# Side-chain swaps in a minibinder against a DUF4440 protein

The target was a DUF4440 domain-containing protein from Gammaproteobacteria.

Target sequence: MSELTDFHLFWGTAMTVAEKKSASMEGESAEDFARKLYEEYVAQGAPKNKKKWLTERLDNEYLCMKDKPVWVGEPAWLYHQGHPMVFLHQFLVLPTAQHIKEEISLGETVYVFGSKHLVKRPTGDIWTDIYRMAVQTYEGETTTEIFK

Starting binder sequence: DEELEALAEAAAEEIIEGGVSPEEMVEQIVEKAEQLAEQLGDSSPETVSSILFTLFRVFLELRQRR

Folding the sequences together gives this model.
Amino acid sequence: MSELTDFHLFWGTAMTVAEKKSASMEGESAEDFARKLYEEYVAQGAPKNKKKWLTERLDNEYLCMKDKPVWVGEPAWLYHQGHPMVFLHQFLVLPTAQHIKEEISLGETVYVFGSKHLVKRPTGDIWTDIYRMAVQTYEGETTTEIFK
Amino acid sequence: DEELEALAEAAAEEIIEGGVSPEEMVEQIVEKAEQLAEQLGDSSPETVSSILFTLFRVFLELRQRR
């Protein structure tokens, strides 16, 4: 009972810390990450200052290749197998001349993420390259279904 | 449009076979998008961004098949 309540409070704090790093911690794969963080936190004696612990622990988790993402709406950081992906690139897909004339669309912002997953093998380490994209409309709504 | 899809598929396959890191792959896709726009004689942001989206989409689709 108290463990469920404690995790929820911890995860809420973790979400706040992630937002300050231009990231987010929502969804099933992000929950897996939050559970892992909570287990580490408890194993280290559940330090009283959760926010400080999380700020330091997450200092190098939301990595960017060059620049931090600039979100149109709420941050929509992508995760793979319970780990934050690396932010690689963002770009605006500009509307065609017809869309501009009709004032229907101001463009959509695409955010490209990649993941590096080390798999230990007898002959040495290899990694799995997984790439995903998130798209935000000019109104800030996020979707990933258009990446099929 | 069909020609662009074919060019994007070939470029994505080449990058997949040669790519070493996510950073290098992104740089190669961005450079290829600019090259294709220049070949079309239209380096406008609209054309570059459209080609870039197509390249990333095709690349992701090919990666998912493998």
């Amino acid at each position: 009972m108290s463990e469920l309540t404690d995790f929820h409070l911890f995860w809420g704090t973790a979400m706040t810390v992630a937002e300050k790093k231009s990231a987010s911690m929502e969804g099933e794969s992000a929950e897996d990450f939050a559970r892992k963080l909570y287990e580490e936190y408890v194993a280290q004696g559940a330090p009283k200052n959760k926010k400080k612990w999380l700020t330091e622990r997450l200092d190098n988790e939301y990595l960017c290749m060059k620049d931090k993402p600039v979100w149109v709406g709420e941050p929509a950081w992508l995760y793979h197998q319970g780990h934050p992906m690396v932010f690689l690139h963002q770009f605006l897909v500009l509307p065609t001349a017809q869309h501009i004339k009709e004032e229907i669309s101001l463009g959509e912002t695409v955010y490209v993420f990649g993941s590096k997953h080390l798999v230990k093998r007898p002959t040495g380490d290899i990694w799995t390259d997984i790439y995903r994209m998130a798209v935000q409309t000019y109104e800030g709504e996020t979707t990933t279904e258009i990446f099929k | 449009d069909e020609e662009l899809e074919a060019l994007a598929e070939a470029a994505a396959e080449e990058i997949i076979e040669g790519g070493v890191s996510p950073e290098e792959m992104v740089e190669q896709i961005v450079e290829k998008a600019e090259q294709l726009a220049e070949q079309l004689g239209d380096s406008s942001p609209e054309t570059v961004s459209s080609i870039l989206f197509t390249l990333f989409r095709v690349f992701l689709e090919l990666r998912q098949r493998r």

All structures and binding outcomes here were computed, and none was checked by experiment.

## Helices 2 and 3 against the target's strands

The first mutant changed binder Pro22 to Gln, at the start of helix 2, where proline rested against target Leu88, Trp127 and Tyr131. The swap amounted to a large downgrade in predicted binding. The mutant could not be placed reliably on the target, so no contacts were available to explain why glutamine failed in this sequence. The starting design remained the current lead.

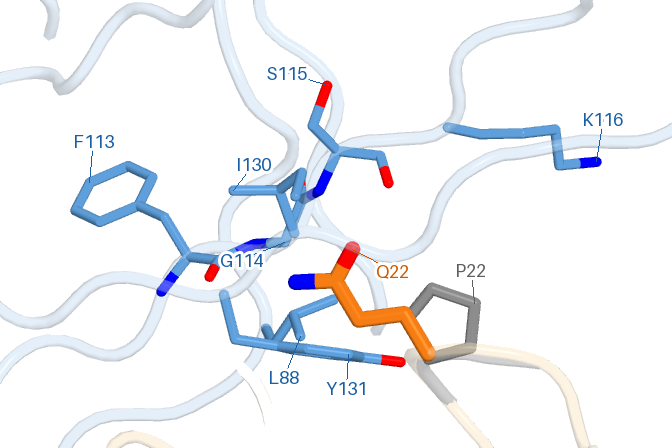
Pro22 to Gln overlaid on the earlier pose, with the old side chain gray, the new one orange, and target residues including Leu88, Ser115 and Tyr131 blue. Each close-up shows one of several predicted models, with close polar atoms joined by dashes; the text counts only contacts that most of the models share.

The next mutant combined Met25 to Asn in helix 2 with Ser49 to Gln in helix 3. Methionine had touched target Tyr131, and serine had hydrogen-bonded to the backbone of target Leu94. According to the prediction, the pair made the binder much worse at holding the target. No dependable complex emerged. Lost nonpolar contact or a disrupted hydrogen bond could have been responsible.

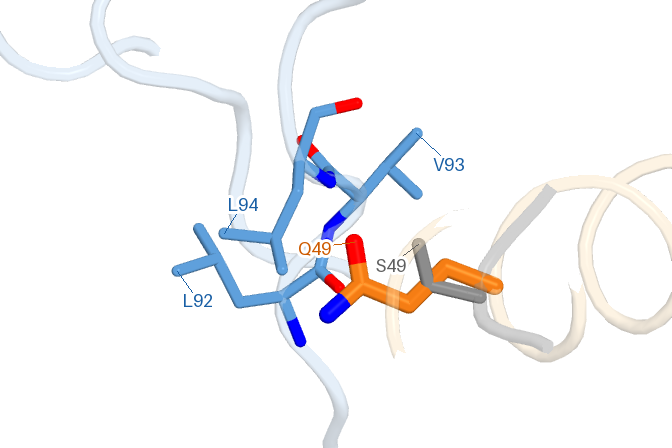
Ser49 to Gln overlaid on the earlier pose, beside target Leu92, Val93 and Leu94.

Leu52 to Arg and Phe53 to Leu were made together in helix 3. Both old residues lay against target Phe91, and Phe53 also reached target Val93 and Val110. The binder bearing these swaps was predicted to far outperform the current lead, and replaced it. Arg52 retained target Phe91 and Leu53 met target Phe91 and Val93, while binder Val26 lost target Met65. Leucine may have fitted this hydrophobic patch more easily, and arginine can lie along an aromatic ring, but neither swap was tested alone.

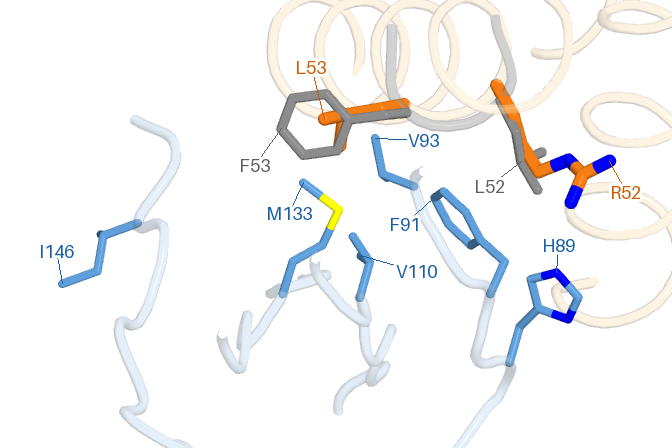
Leu52 to Arg and Phe53 to Leu, with target residues including Phe91, Val93 and Val110.

Glu27 to Tyr altered a helix 2 residue that only grazed target Lys66. In the prediction, this mutant seemed to bind far less strongly than the current lead. Tyrosine made equally little contact, and binder Ser49 lost its packing against target Val93. Removing a negative charge near the lysine may have mattered, although such a marginal contact poorly explained so large a drop.

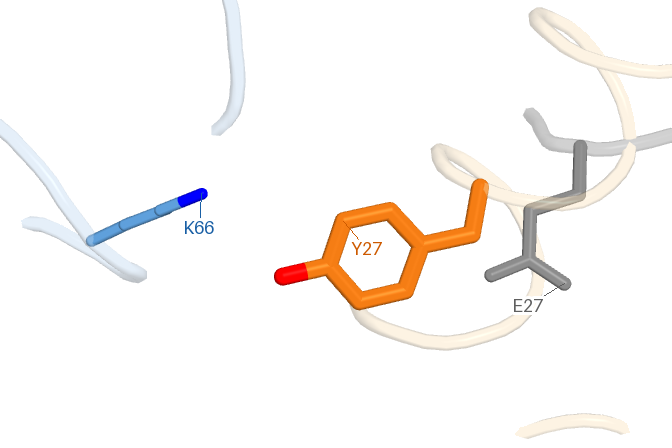
Glu27 to Tyr beside target Lys66.

Leu60 to Ile changed a helix 3 residue seated against target Tyr131, Arg132, Met133 and Phe147. Relative to the current lead, predicted binding improved, and the swap was carried forward. Ile60 kept those partners except Phe147, and binder Val26 regained target Met65. Isoleucine matches leucine in size but branches nearer the backbone, so the gain probably came from shape.

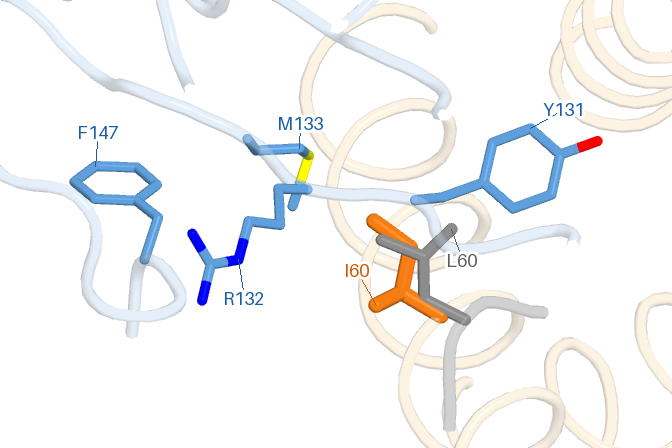
Leu60 to Ile among target Tyr131, Arg132, Met133 and Phe147.

Val26 to Lys in helix 2 was paired with Phe56 to Pro in helix 3. Valine had contacted target Met65 and His89, while phenylalanine had covered target His89, Phe91, Val112 and Met133. The pair represented a severe downgrade in modelled binding. No trustworthy binding arrangement was found. Proline removed a central aromatic ring and probably distorted the helix, and lysine brought charge to a packed site, so either could have sufficed.

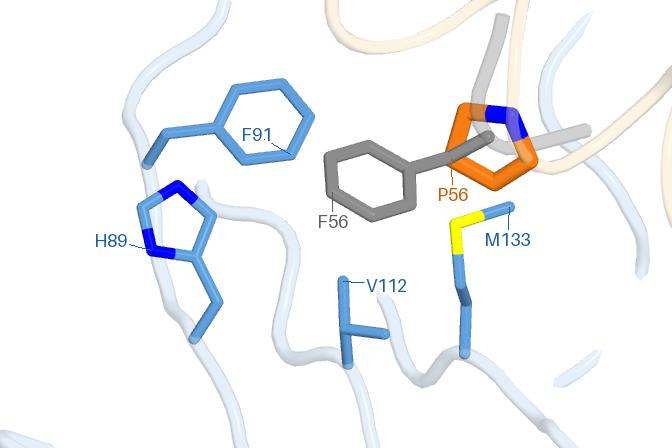
Phe56 to Pro overlaid on the earlier pose, with target His89, Phe91, Val112 and Met133.

Another mutant joined Ser21 to Thr, in the loop before helix 2, with Arg52 to Tyr. Serine had brushed target Tyr131, and arginine had leaned on target Phe91. By the prediction, these swaps left the binder far less able to hold the target. Thr21 skimmed target Trp127 and Tyr131, Tyr52 stayed on target Phe91, and binder Leu53 lost a contact with target Val110. The rigid ring may have displaced its neighbor, though the threonine could not be ruled out.

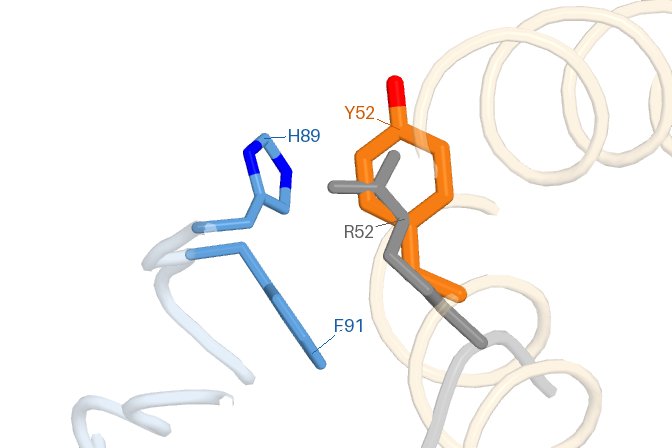
Arg52 to Tyr beside target His89 and Phe91.

## Helix 3 and the target's Leu94 loop and Tyr131 strand

Ser49 to Ile replaced the small polar residue that hydrogen-bonded to the backbone of target Leu94. The binder bearing it was predicted to fall far short of the current lead. Its position on the target became uncertain. Isoleucine's side chain cannot form that bond, and together with the earlier mutant containing Gln49, the result suggested little room for larger residues.

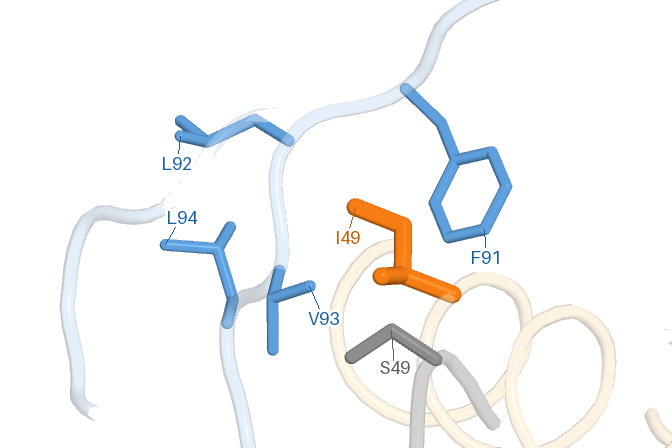
Ser49 to Ile with target Phe91, Leu92, Val93 and Leu94.

Arg57 to Val shortened a helix 3 side chain that made only glancing contact with target Met133 and Phe147. The mutant appeared, by computation, to bind about as strongly as the current lead, which was retained. Valine touched the same residues just as lightly, suggesting that neither length nor charge was essential here.

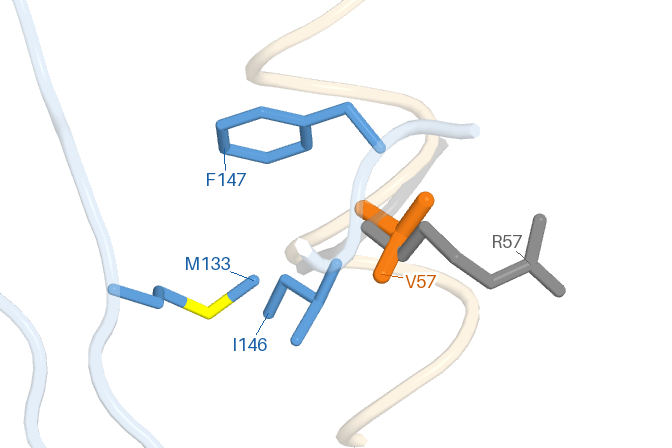
Arg57 to Val near target Met133, Ile146 and Phe147.

Glu46 to Arg reversed a charge early in helix 3, where glutamate lay against target Leu94. Compared with the current lead, predicted binding was essentially unchanged, and the swap was not kept. Arginine extended the contact to target Pro95 and Thr96, but covering more of this loop apparently added little.

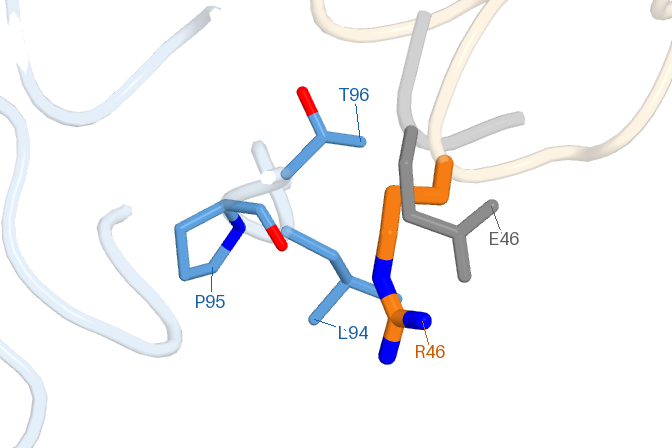
Glu46 to Arg beside target Leu94, Pro95 and Thr96.

Glu46 to Ala then trimmed the same Leu94-facing binder residue to a methyl group. This counted as a neutral swap for predicted binding and was also set aside. Alanine still reached target Leu94, and the backbone of binder Gly19 gained a hydrogen bond to target Arg121. Position 46 seemed largely indifferent to size and charge.

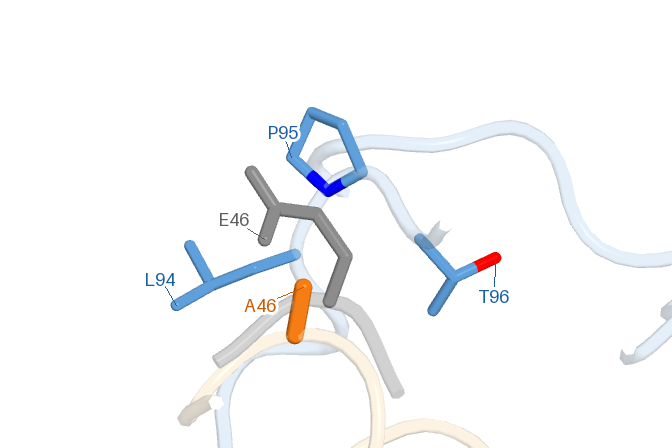
Glu46 to Ala beside target Leu94, Pro95 and Thr96.

Ile60 to Val removed a carbon from the side chain touching target Tyr131, Arg132 and Met133. According to the prediction, the binder was no better or worse at holding the target, and Ile60 stayed. Valine kept only target Tyr131, and binder Leu53 lost target Met133, while binder Arg57 picked up target Lys148. Valine branches as isoleucine does, which may have preserved the fit.

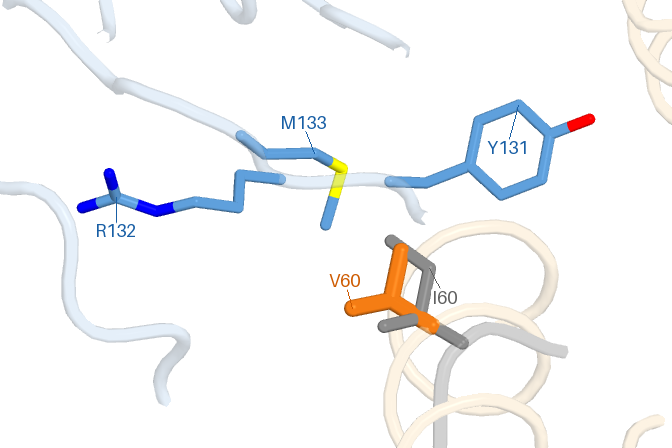
Ile60 to Val with target Tyr131, Arg132 and Met133.

Ile60 to Phe put a ring where isoleucine met that same stretch of target strand. The binder bearing it underperformed the current lead in the prediction. Phenylalanine kept target Tyr131 and Met133 and reached Val112 in place of Arg132. Taken with leucine and valine, this suggested a preference for compact side chains branched near the backbone.

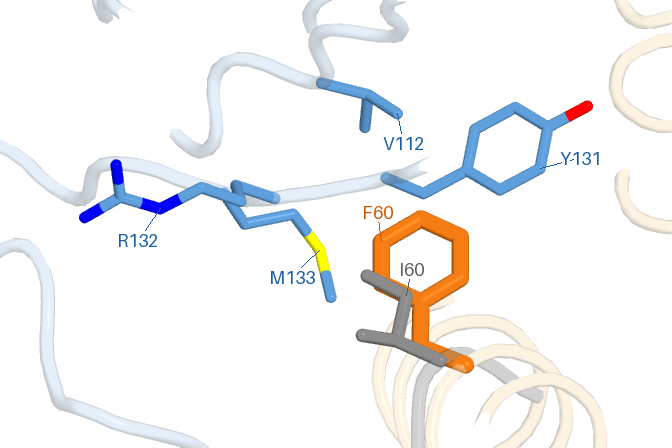
Ile60 to Phe among target Val112, Tyr131, Arg132 and Met133.

## Helix 2 and the C-terminal part of helix 3

Met25 to Asp was combined with Glu46 to Ala, replacing residues that touched target Tyr131 and Leu94, respectively. The modelled mutant seemed to bind about as strongly as the current lead and was not adopted. Asp25 stayed against target Tyr131 and hydrogen-bonded to it, and Ala46 kept target Leu94. Binder Val26 and Val30 gained contact with target Leu88 and His89, respectively. Since Ala46 alone had been neutral, aspartate's polar interaction plausibly compensated for methionine's nonpolar bulk.

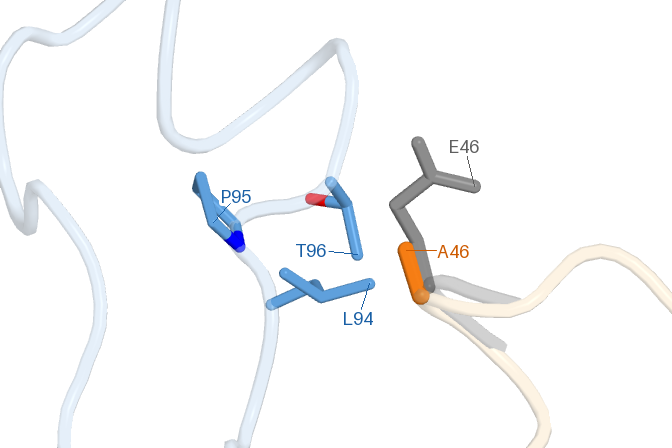
Glu46 to Ala in the double mutant, near target Leu94, Pro95 and Thr96.

Pro22 to Gln was tried again, now in a binder carrying Arg52, Leu53 and Ile60, where proline contacted target Leu88 and Tyr131. Against the current lead, predicted binding improved, and this mutant took its place. Glutamine kept those contacts, added target Gly114 and Asp129, and hydrogen-bonded to Asp129 and the backbone of target Ser115. Binder Val26 also gained target Leu88. Because the same swap had failed badly in the starting design, the helix 3 changes had presumably seated the binder so that glutamine could reach its polar partners.

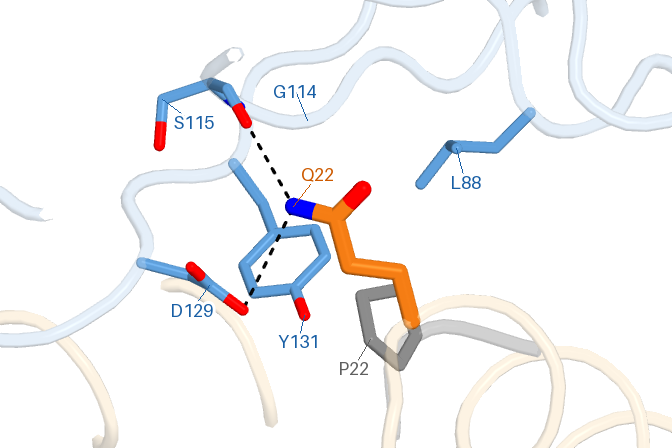
Pro22 to Gln among target Leu88, Gly114, Ser115, Asp129 and Tyr131.

Val30 to Ser in helix 2 came with Arg63 to Ala in helix 3. Valine had rested on target His89, and arginine had hydrogen-bonded to target Thr128. Together they amounted to a downgrade in predicted binding. Neither new residue kept a persistent contact. Binder Gln22 also lost its bond to target Ser115, and binder Val26 lost target Leu88. The shorter side chains probably loosened the surrounding interface, although their separate effects were unknown.

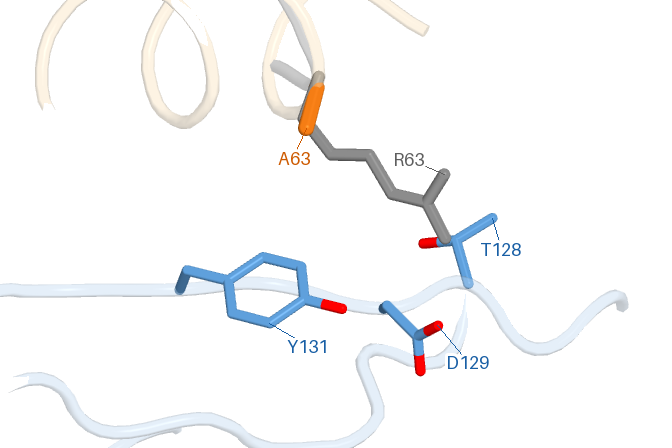
Arg63 to Ala near target Thr128, Asp129 and Tyr131.

Val30 to Lys changed only the valine that lay on target His89. The prediction had this binder holding the target far less well. No reliable complex was obtained. A long, charged side chain may have been hard to accommodate beside the histidine, and both mutants at position 30 were consistent with a need for compact nonpolar contact.

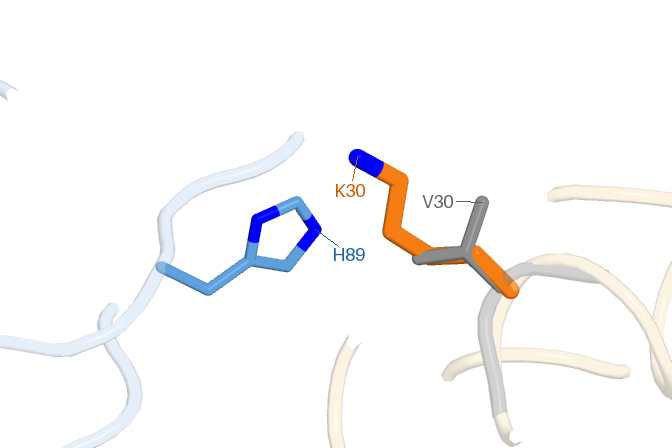
Val30 to Lys overlaid on the earlier pose, beside target His89.

Glu61 to Lys reversed the charge of a helix 3 residue at the fringe of target Phe147 and Lys148. The binder bearing it trailed the current lead by a wide margin in predicted binding. Lys61 found no lasting partner, the binder shifted on the target, and its Gln22 no longer packed against target Asp129. Repulsion from target Lys148 was a possible cause, though the original contact had been faint.

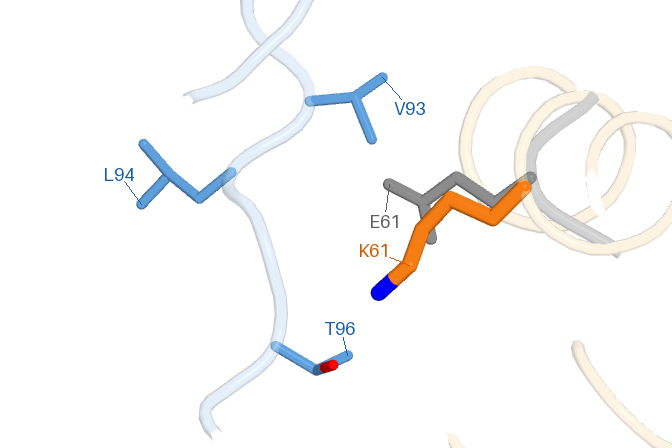
Glu61 to Lys, with the old binder overlaid on the new pose and target Val93, Leu94 and Thr96 drawn.

Gln22 to Ile replaced the residue that contacted target Leu88, Gly114 and Tyr131 and hydrogen-bonded to target Ser115 and Asp129. This mutant appeared in the prediction to bind far less strongly than the current lead. Isoleucine kept only target Leu88 and Tyr131. The loss of the amide's hydrogen bonds probably accounted for much of the decline.

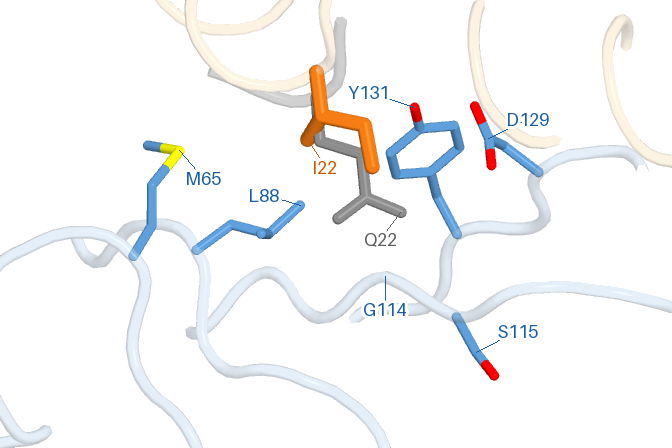
Gln22 to Ile with target residues including Leu88, Ser115, Asp129 and Tyr131.

## The interface as a whole

The best design carried Pro22 to Gln, Leu52 to Arg, Phe53 to Leu and Leu60 to Ile. Its interface was modelled with confidence, and its predicted binding was far better than that of the starting design.

Final binder sequence: DEELEALAEAAAEEIIEGGVSQEEMVEQIVEKAEQLAEQLGDSSPETVSSIRLTLFRVFIELRQRR

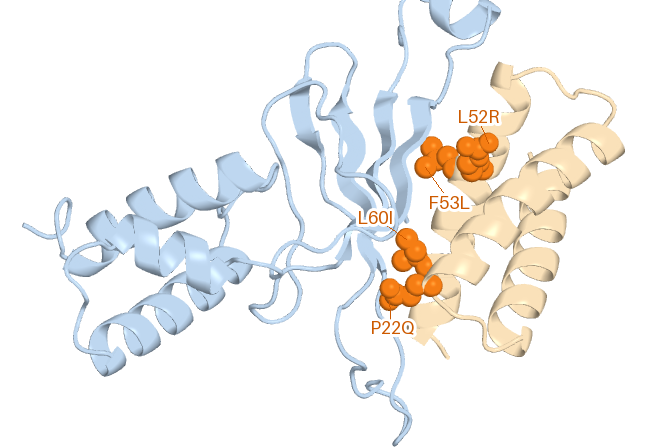
The final complex, with the target pale blue, the binder pale orange and the side chains that differ from the start as orange spheres.

The predictions favored a largely hydrophobic helix 3 face across the target's strands. Binder Leu53 and Phe56 together covered target His89, Phe91, Val93, Val110, Val112 and Met133, with binder Arg52 alongside on Phe91. Arg52 and Leu53 earned their place only as a pair. Binder Met25, Phe59 and Ile60 gathered around target Tyr131, and position 60 did better with isoleucine or valine than with leucine or phenylalanine. On helix 2, compact Val26 and Val30 were favored against target His89.

Around this core, the predictions favored well-placed polar side chains: a small serine at 49 for the backbone of target Leu94, glutamine at 22 for target Ser115 and Asp129, and possibly arginine at 63 for target Thr128. Glutamine helped only once the helix 3 swaps were present. Binder positions 46 and 57 tolerated the changes tried, and position 25 accepted aspartate alongside Ala46.

The predictions disfavored larger residues at 49, lysine at 30, isoleucine at 22, and the pairs Lys26 with Pro56 and Thr21 with Tyr52. They also favored keeping binder Glu27 and Glu61, each near a target lysine, even though neither made much direct contact.